Interviewer: How does an antibody grip a surface crowded with charges of both signs, with only small nonpolar patches between them? That is the problem posed by this pyrin domain-containing protein from Cyprinoidei.

The target sequence: MMASVKKLLVDSLKELVEADLKDFQWHLVNLYHKRISKSELEKADRLDTVDMMVKCFGPEEAVKVMVDILRKMNQNDLAEQLENEHKQAQTEGNMKTSVSVGGKLNIRK

The starting antibody Fv: VH: QITLKESGPTLVKPTQTLTLTCTVSGFSLTDYNVNWIRQPPGKALEWLGVIKYNGKTAYNAAFMSRLTITKDNSKNQVVLTMNNMDPVDTATYYCARRGHGEPDGTLDYWGQGTLVTVSS VL: DIQMTQSPSSLSASVGDRVTITCKASQDISSLLAWYQQKPGKAPKLLIYDAKKLHTGVPDRFSGSGYGTDFTFTISSLQPEDIATYFCQQYFLYPWTFGQGTKLEIK

Backbone model:
């Protein structure tokens, strides 16, 4: 489930041009500053941003947070696409045993 | 011009600690992630780990217990330290920059590599 | 860990030929796949990222395609300077992993 959520989030951020990615990260820090470190996102690329969101919110909440921010940015088509794809993935997971197989991020600091 | 260059010993005895330095030019370590990758002779490349622009690290679990990556942003240096070397660790060691924006997320510039031989 | 399997492991072709190499991921990696060229004694050189995007300065005879688990790398018209080993690499999940390589020779 975590790997399939990461795919959805990455695909969504890939639709943003660089300026919109910076706006997304700004909203993320401003709205969720107690959960997301500004220093972690200051120079983050799309993959770093997704990894941080999943780490800080968990997979299900990370999707809701991204949908919320995309809507605040008037990226409404993209927000709707992400929300619909996530709902479809949840429906398939409920009808089928989850087969999510992923590597784990090993961070040491 | 973007460059990375690995330096350090080319011969290490078993059980010793390897220290390699990657010196970068043409970009700031506060803006980019730098990765260490190795290639044993005749074998596939192996990703060792990364130090991010903000100083945080991630390591390949296979090496995590004996691997440390650090950096000095002002000296443009990234340092790999690998404890308890074994002959199976003989490889060419590369540092490489993770692309930011374009290319996004992959290794766009590599050092030339340095061969490290581990033998008695 | 995500396993990357390349086919073929070696390949011999004539100048001007169309060359195709495939890479299969053990799980869905979206489009987060890169292709590298490595000549003997040299570091890998990035050719393609995001499955299909050419890195700056790479000739347009190189191309890539795929999404999910199945990826293809193509040289549309093989040139003498294309003798090398070619690798795919996933950058979707740590640890990042590489295919075993395809050694390309010109006959």

Designer: It has to match charges locally while covering those patches. All structures and binding outcomes here are computational estimates, not measurements. Binder residues are marked heavy or light, the rest are the target's, and numbering is sequential along each chain.

Interviewer: Does light D28->Y/F92->Q cost us any binding?

Designer: Yes, the predicted loss is large. Light D28 starts with a salt bridge to K7, and light F92 lies against A3, K6 and K7. The variant cannot be placed reliably, so either the lost charge or the lost ring could be responsible. The start remains our reference, the best design so far.

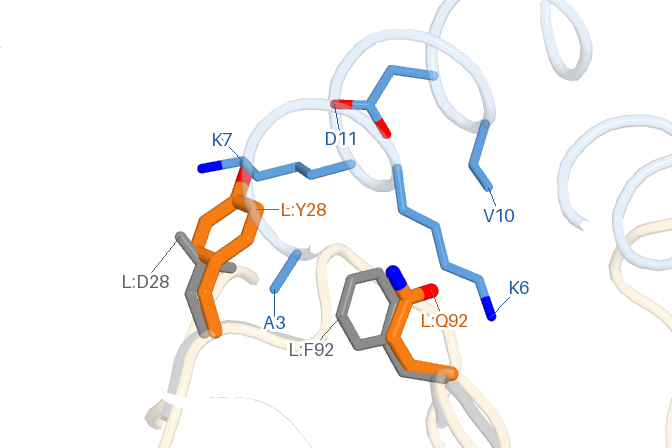
Light D28->Y/F92->Q laid onto the earlier pose near target A3, K6 and K7, with old side chains gray, new ones orange and target residues blue. Throughout, dashed lines are the polar contacts of just the one model drawn; the discussion ignores those that don't recur across predictions.

Interviewer: If heavy T57->Q were built, would it beat the reference?

Designer: Probably not; they come out even. Threonine hydrogen-bonds to the R108 backbone, whereas glutamine only brushes N106 through K109, suggesting those bonds are dispensable.

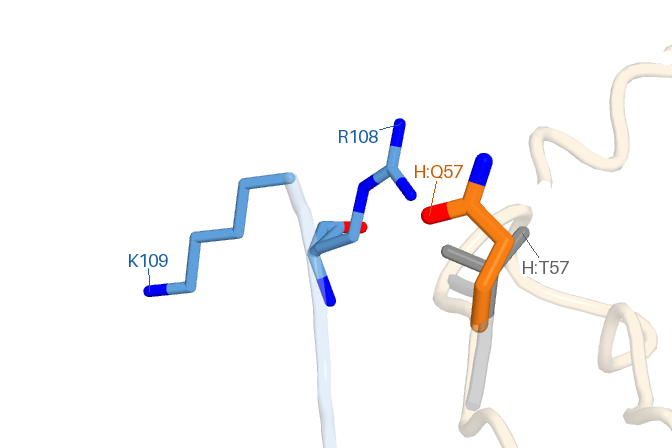
Heavy T57->Q beside target R108 and K109.

Interviewer: Is heavy Y53->N/light L32->F a gain or a loss?

Designer: Neither, by prediction. Asparagine gives up tyrosine's bond to the E40 backbone and its packing against K43 and A44. Phenylalanine keeps V10 and L47 and adds K14. The effects may cancel, or both may be small.

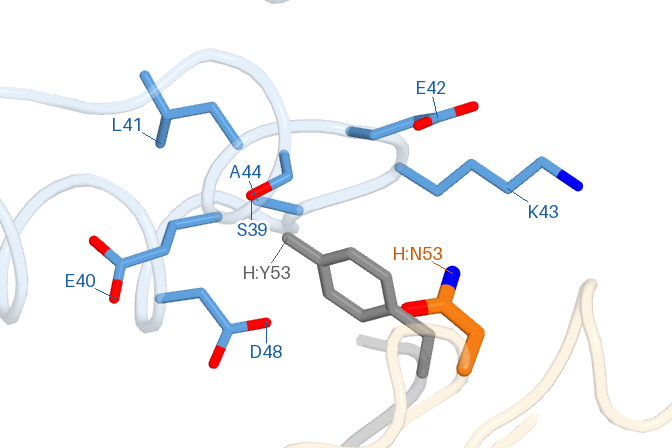
Heavy Y53->N near target E40, K43 and A44.

Interviewer: Does heavy D104->E/light S31->D cost anything?

Designer: No, modelled binding holds. The longer glutamate keeps the R46 salt bridge and adds packing, but still sits near negative D45. Light D31 turns a hydrogen bond with K14 into a salt bridge, while heavy K52 loses its bridge to D48.

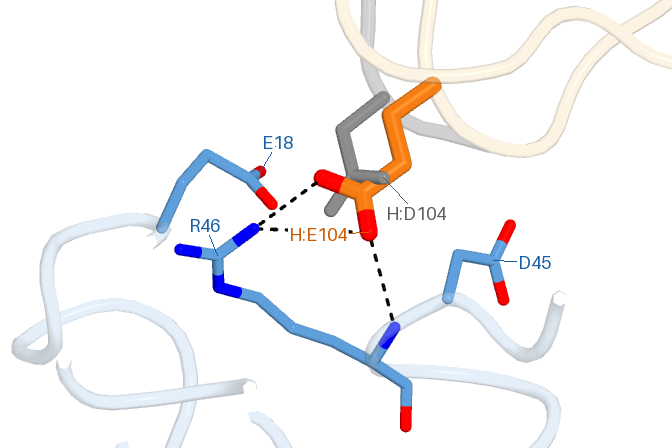
Heavy D104->E with target E18, D45 and R46.

Interviewer: Would heavy K52->W/G105->S outdo the reference?

Designer: Most likely, yes; predicted binding improves. Lysine offers D48 a salt bridge, while tryptophan hydrogen-bonds to it and lays its broad ring against D51 and M52, plausibly burying more surface. Heavy S105, like the glycine before it, hardly reaches the target. This round cannot separate the edits, and both enter the reference.

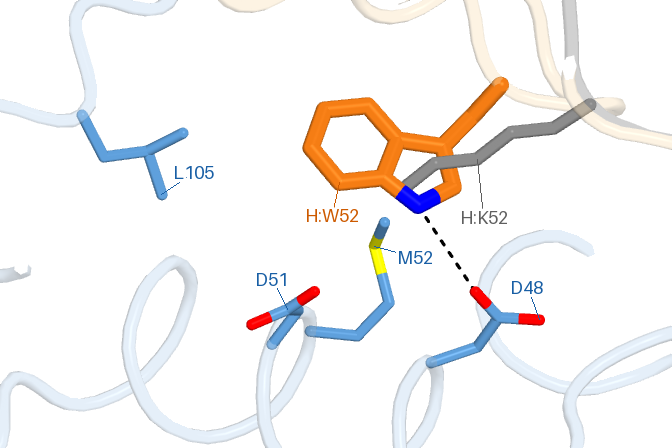
Heavy K52->W beside target D48, D51 and M52.

Interviewer: Is heavy Y53->W/light Q27->L a gain or a loss, in your view?

Designer: Seemingly a wash. Tryptophan covers K43, A44 and D48 much as tyrosine does, with its hydrogen bond shifted from the backbone of E40 to that of S39. Light position 27 only grazes A3 either way.

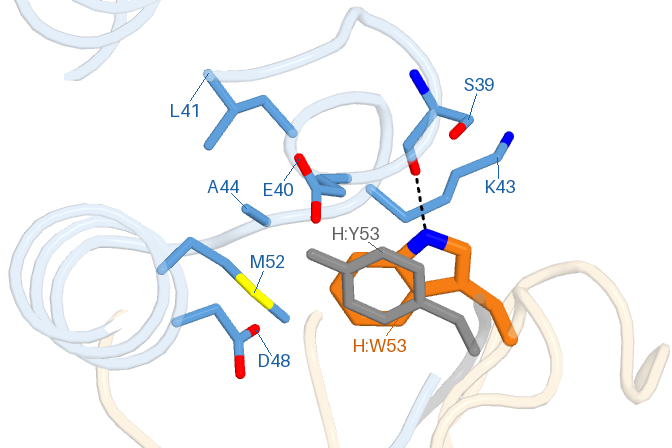
Heavy Y53->W near target S39, K43, A44 and D48.

Interviewer: Do we pay anything for heavy W52->K?

Designer: Yes, predicted binding falls. Lysine only skims D48 and D51, losing the ring's packing and hydrogen bond. Heavy S105 is still present, so this isolates tryptophan's value, and we keep it.

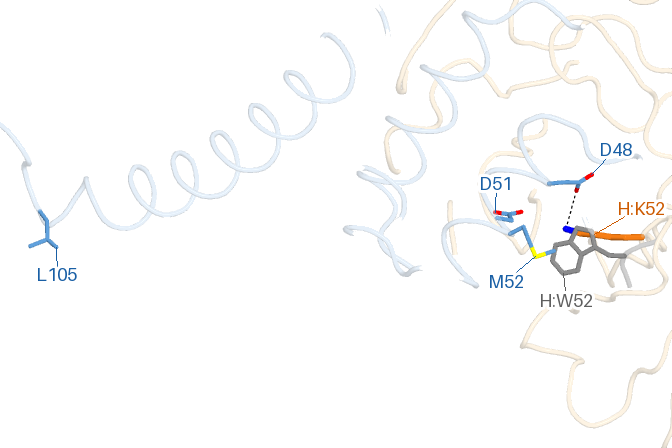
Heavy W52->K beside target D48, D51 and M52.

Interviewer: Would heavy Y59->M, once built, beat the reference?

Designer: Probably not; I expect a tie. Tyrosine rests against R108, while methionine finds no lasting partner. Nearby framework contacts with N106 and R108 also go, again suggesting that this part of the target's tail contributes little.

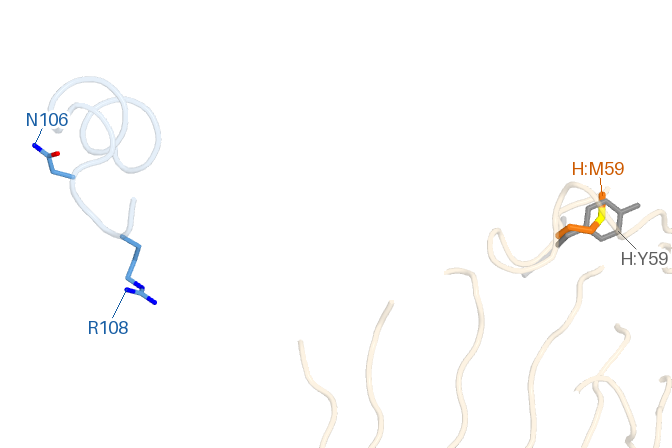
Heavy Y59->M with target N106 and R108.

Interviewer: Which way does heavy N33->H/K56->T go?

Designer: Toward a predicted gain. Histidine keeps asparagine's hydrogen bond to D48 and also packs against it. Threonine sacrifices lysine's salt bridge with E40 but removes a positive charge beside target K55. Closer packing or less repulsion could explain it, and both edits join the reference.

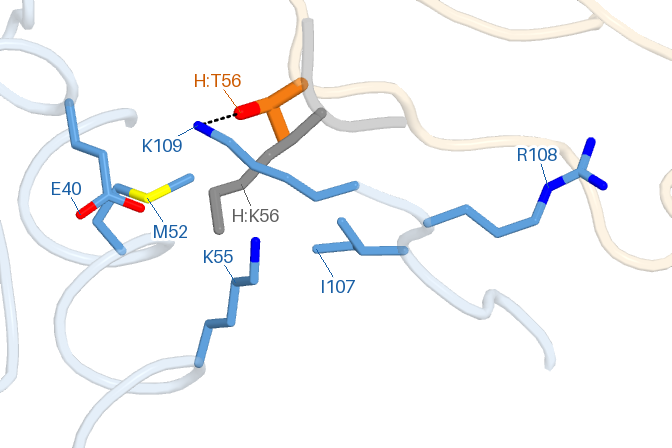
Heavy K56->T near target E40, M52 and K55.

Interviewer: Does light F92->L cost us binding?

Designer: No, it gains in the prediction. Leucine keeps the backbone hydrogen bond to K6 and the packing against K6 and K7, while trading A3 for V10. Its branched side chain may fit better between valine and the lysines' hydrocarbon stems. This becomes the reference.

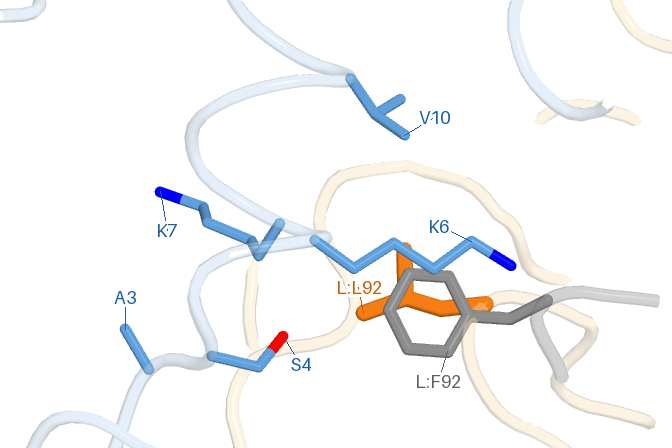
Light F92->L among target A3, K6, K7 and V10.

Interviewer: Assuming light L92->R/L93->T were built, would it do better?

Designer: Probably not; it is predicted to fall far short. Both leucines lie against K6 in the reference, and the variant has no dependable placement. Arginine beside K6 and K7 could be repelled, though the threonine may share the blame.

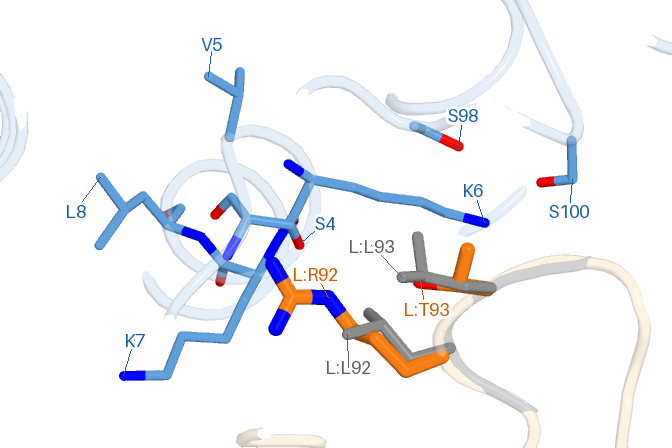
Light L92->R/L93->T laid onto the earlier pose near target K6 and K7.

Interviewer: Is heavy Y53->K/light P95->K a gain or a loss?

Designer: A large predicted loss. Heavy K53 bonds to the E42 backbone but abandons tyrosine's hold on E40, K43 and A44, and heavy W52 loses its packing too. Light position 95 makes no steady contact either way, but its proline may shape the loop. Either edit could be at fault.

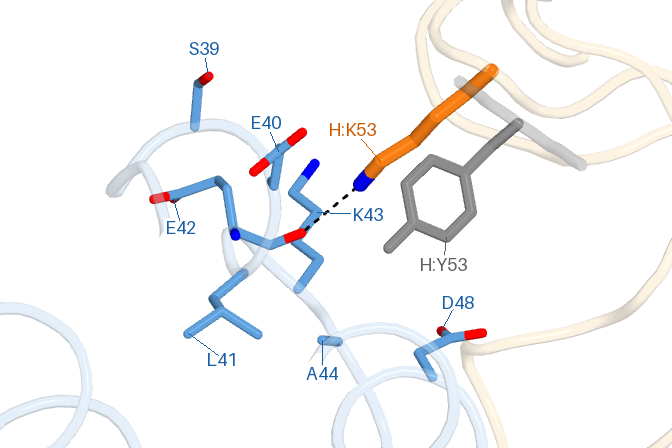
Heavy Y53->K near target E40, E42, K43 and A44.

Interviewer: Is there a cost to heavy R98->K/G101->R?

Designer: None is predicted. Heavy R98 bridges D45 and D48 and touches L47, whereas lysine retains only D45. Heavy position 101 stays out of steady contact. New contacts with the target's tail might compensate, but the tie is not clearly explained.

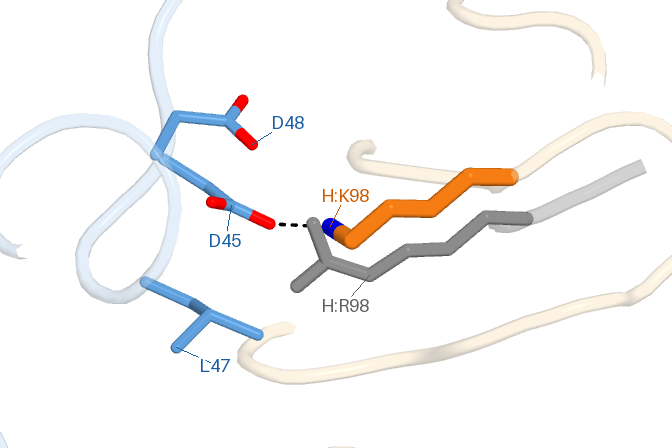
Heavy R98->K with target D45, L47 and D48.

Interviewer: Would heavy T56->E surpass the reference?

Designer: Probably not; they look even. Glutamate exchanges threonine's packing against L105 for a salt bridge with K55, but approaches negative E40. With oppositely charged neighbours, either charge here seems to bring both attraction and repulsion.

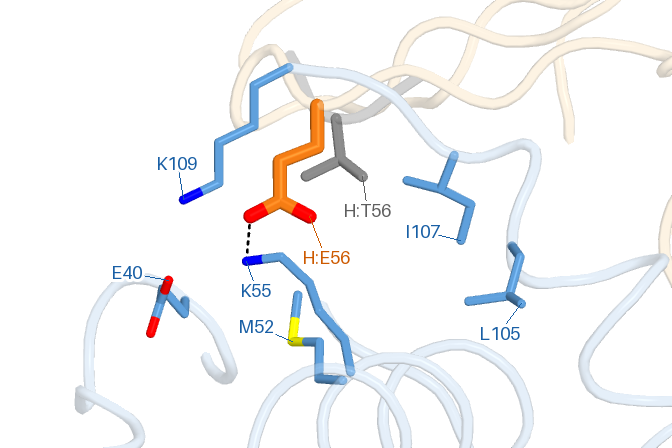
Heavy T56->E near target E40, K55 and L105.

Interviewer: Does heavy N54->L count as a gain or a loss?

Designer: Seemingly neither. Asparagine scarcely reaches E40 and M52, while leucine settles against E40. A charged partner probably offers a nonpolar side chain little reward.

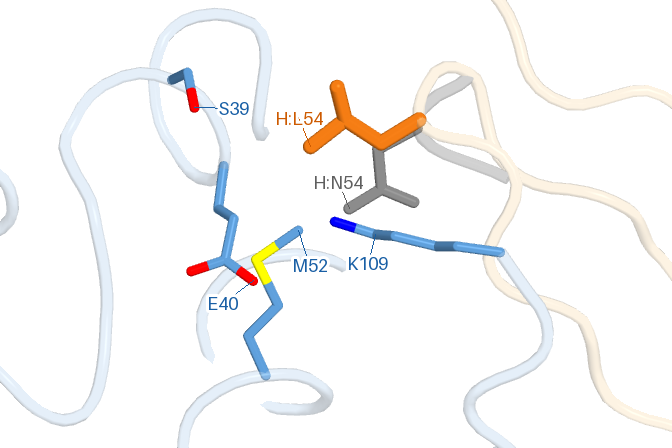
Heavy N54->L beside target E40 and M52.

Interviewer: Does heavy G99->S cost us anything?

Designer: No, computed binding holds. Neither residue engages the target steadily, so the added hydroxyl apparently has nothing there to grip. The reference stands.

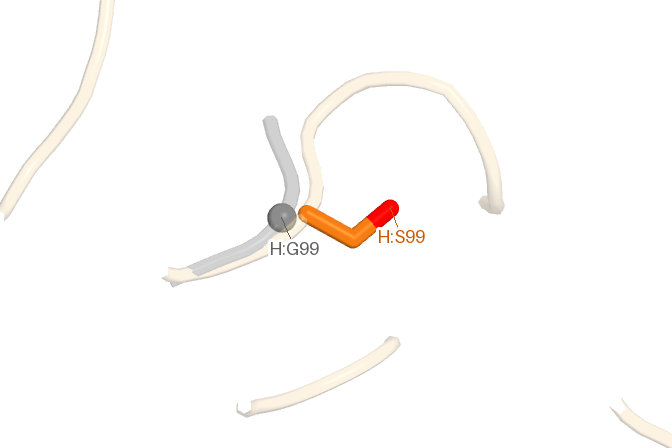
Heavy G99->S, with no target residue close enough to be drawn.

Interviewer: Which design comes out best overall?

Designer: The one carrying heavy N33->H/K52->W/K56->T/G105->S and light F92->L. It is predicted to bind far better than the start, with a confidently modelled interface.

Its sequence: VH: QITLKESGPTLVKPTQTLTLTCTVSGFSLTDYHVNWIRQPPGKALEWLGVIWYNGTTAYNAAFMSRLTITKDNSKNQVVLTMNNMDPVDTATYYCARRGHGEPDSTLDYWGQGTLVTVSS VL: DIQMTQSPSSLSASVGDRVTITCKASQDISSLLAWYQQKPGKAPKLLIYDAKKLHTGVPDRFSGSGYGTDFTFTISSLQPEDIATYFCQQYLLYPWTFGQGTKLEIK

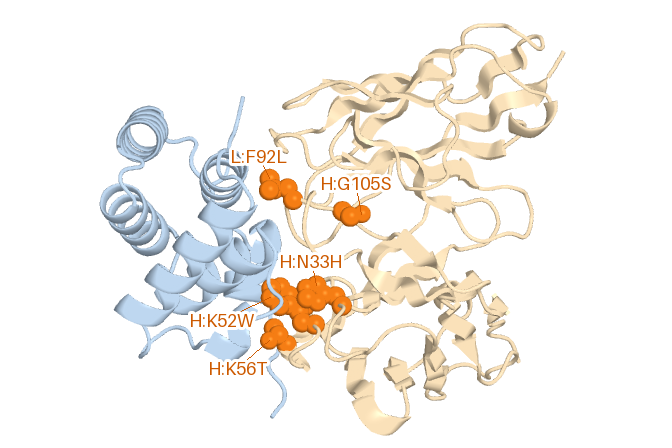
The final complex, with the target pale blue, the binder pale orange and side chains that differ from the start as orange spheres.

Interviewer: So what does this target want from a binder?

Designer: The predictions favor well-fitted packing surrounded by complementary polar groups. The clearest preferences are tryptophan over lysine at heavy 52, against D48, D51 and M52, and leucine over phenylalanine at light 92, against K6, K7 and V10. Histidine at heavy 33, bonding to D48, and neutral threonine at heavy 56 are supported only as a pair.

Around them, the favored design keeps a positive residue at heavy 98 facing D45, and acids at light 28, light 50 and heavy 31 facing K7, K14 and K43, though their individual worth is untested. Contacts with R108 seem expendable. The predictions argue against glutamine or arginine at light 92 and lysines at heavy 53 and light 95, with the caution that each warning comes from paired edits.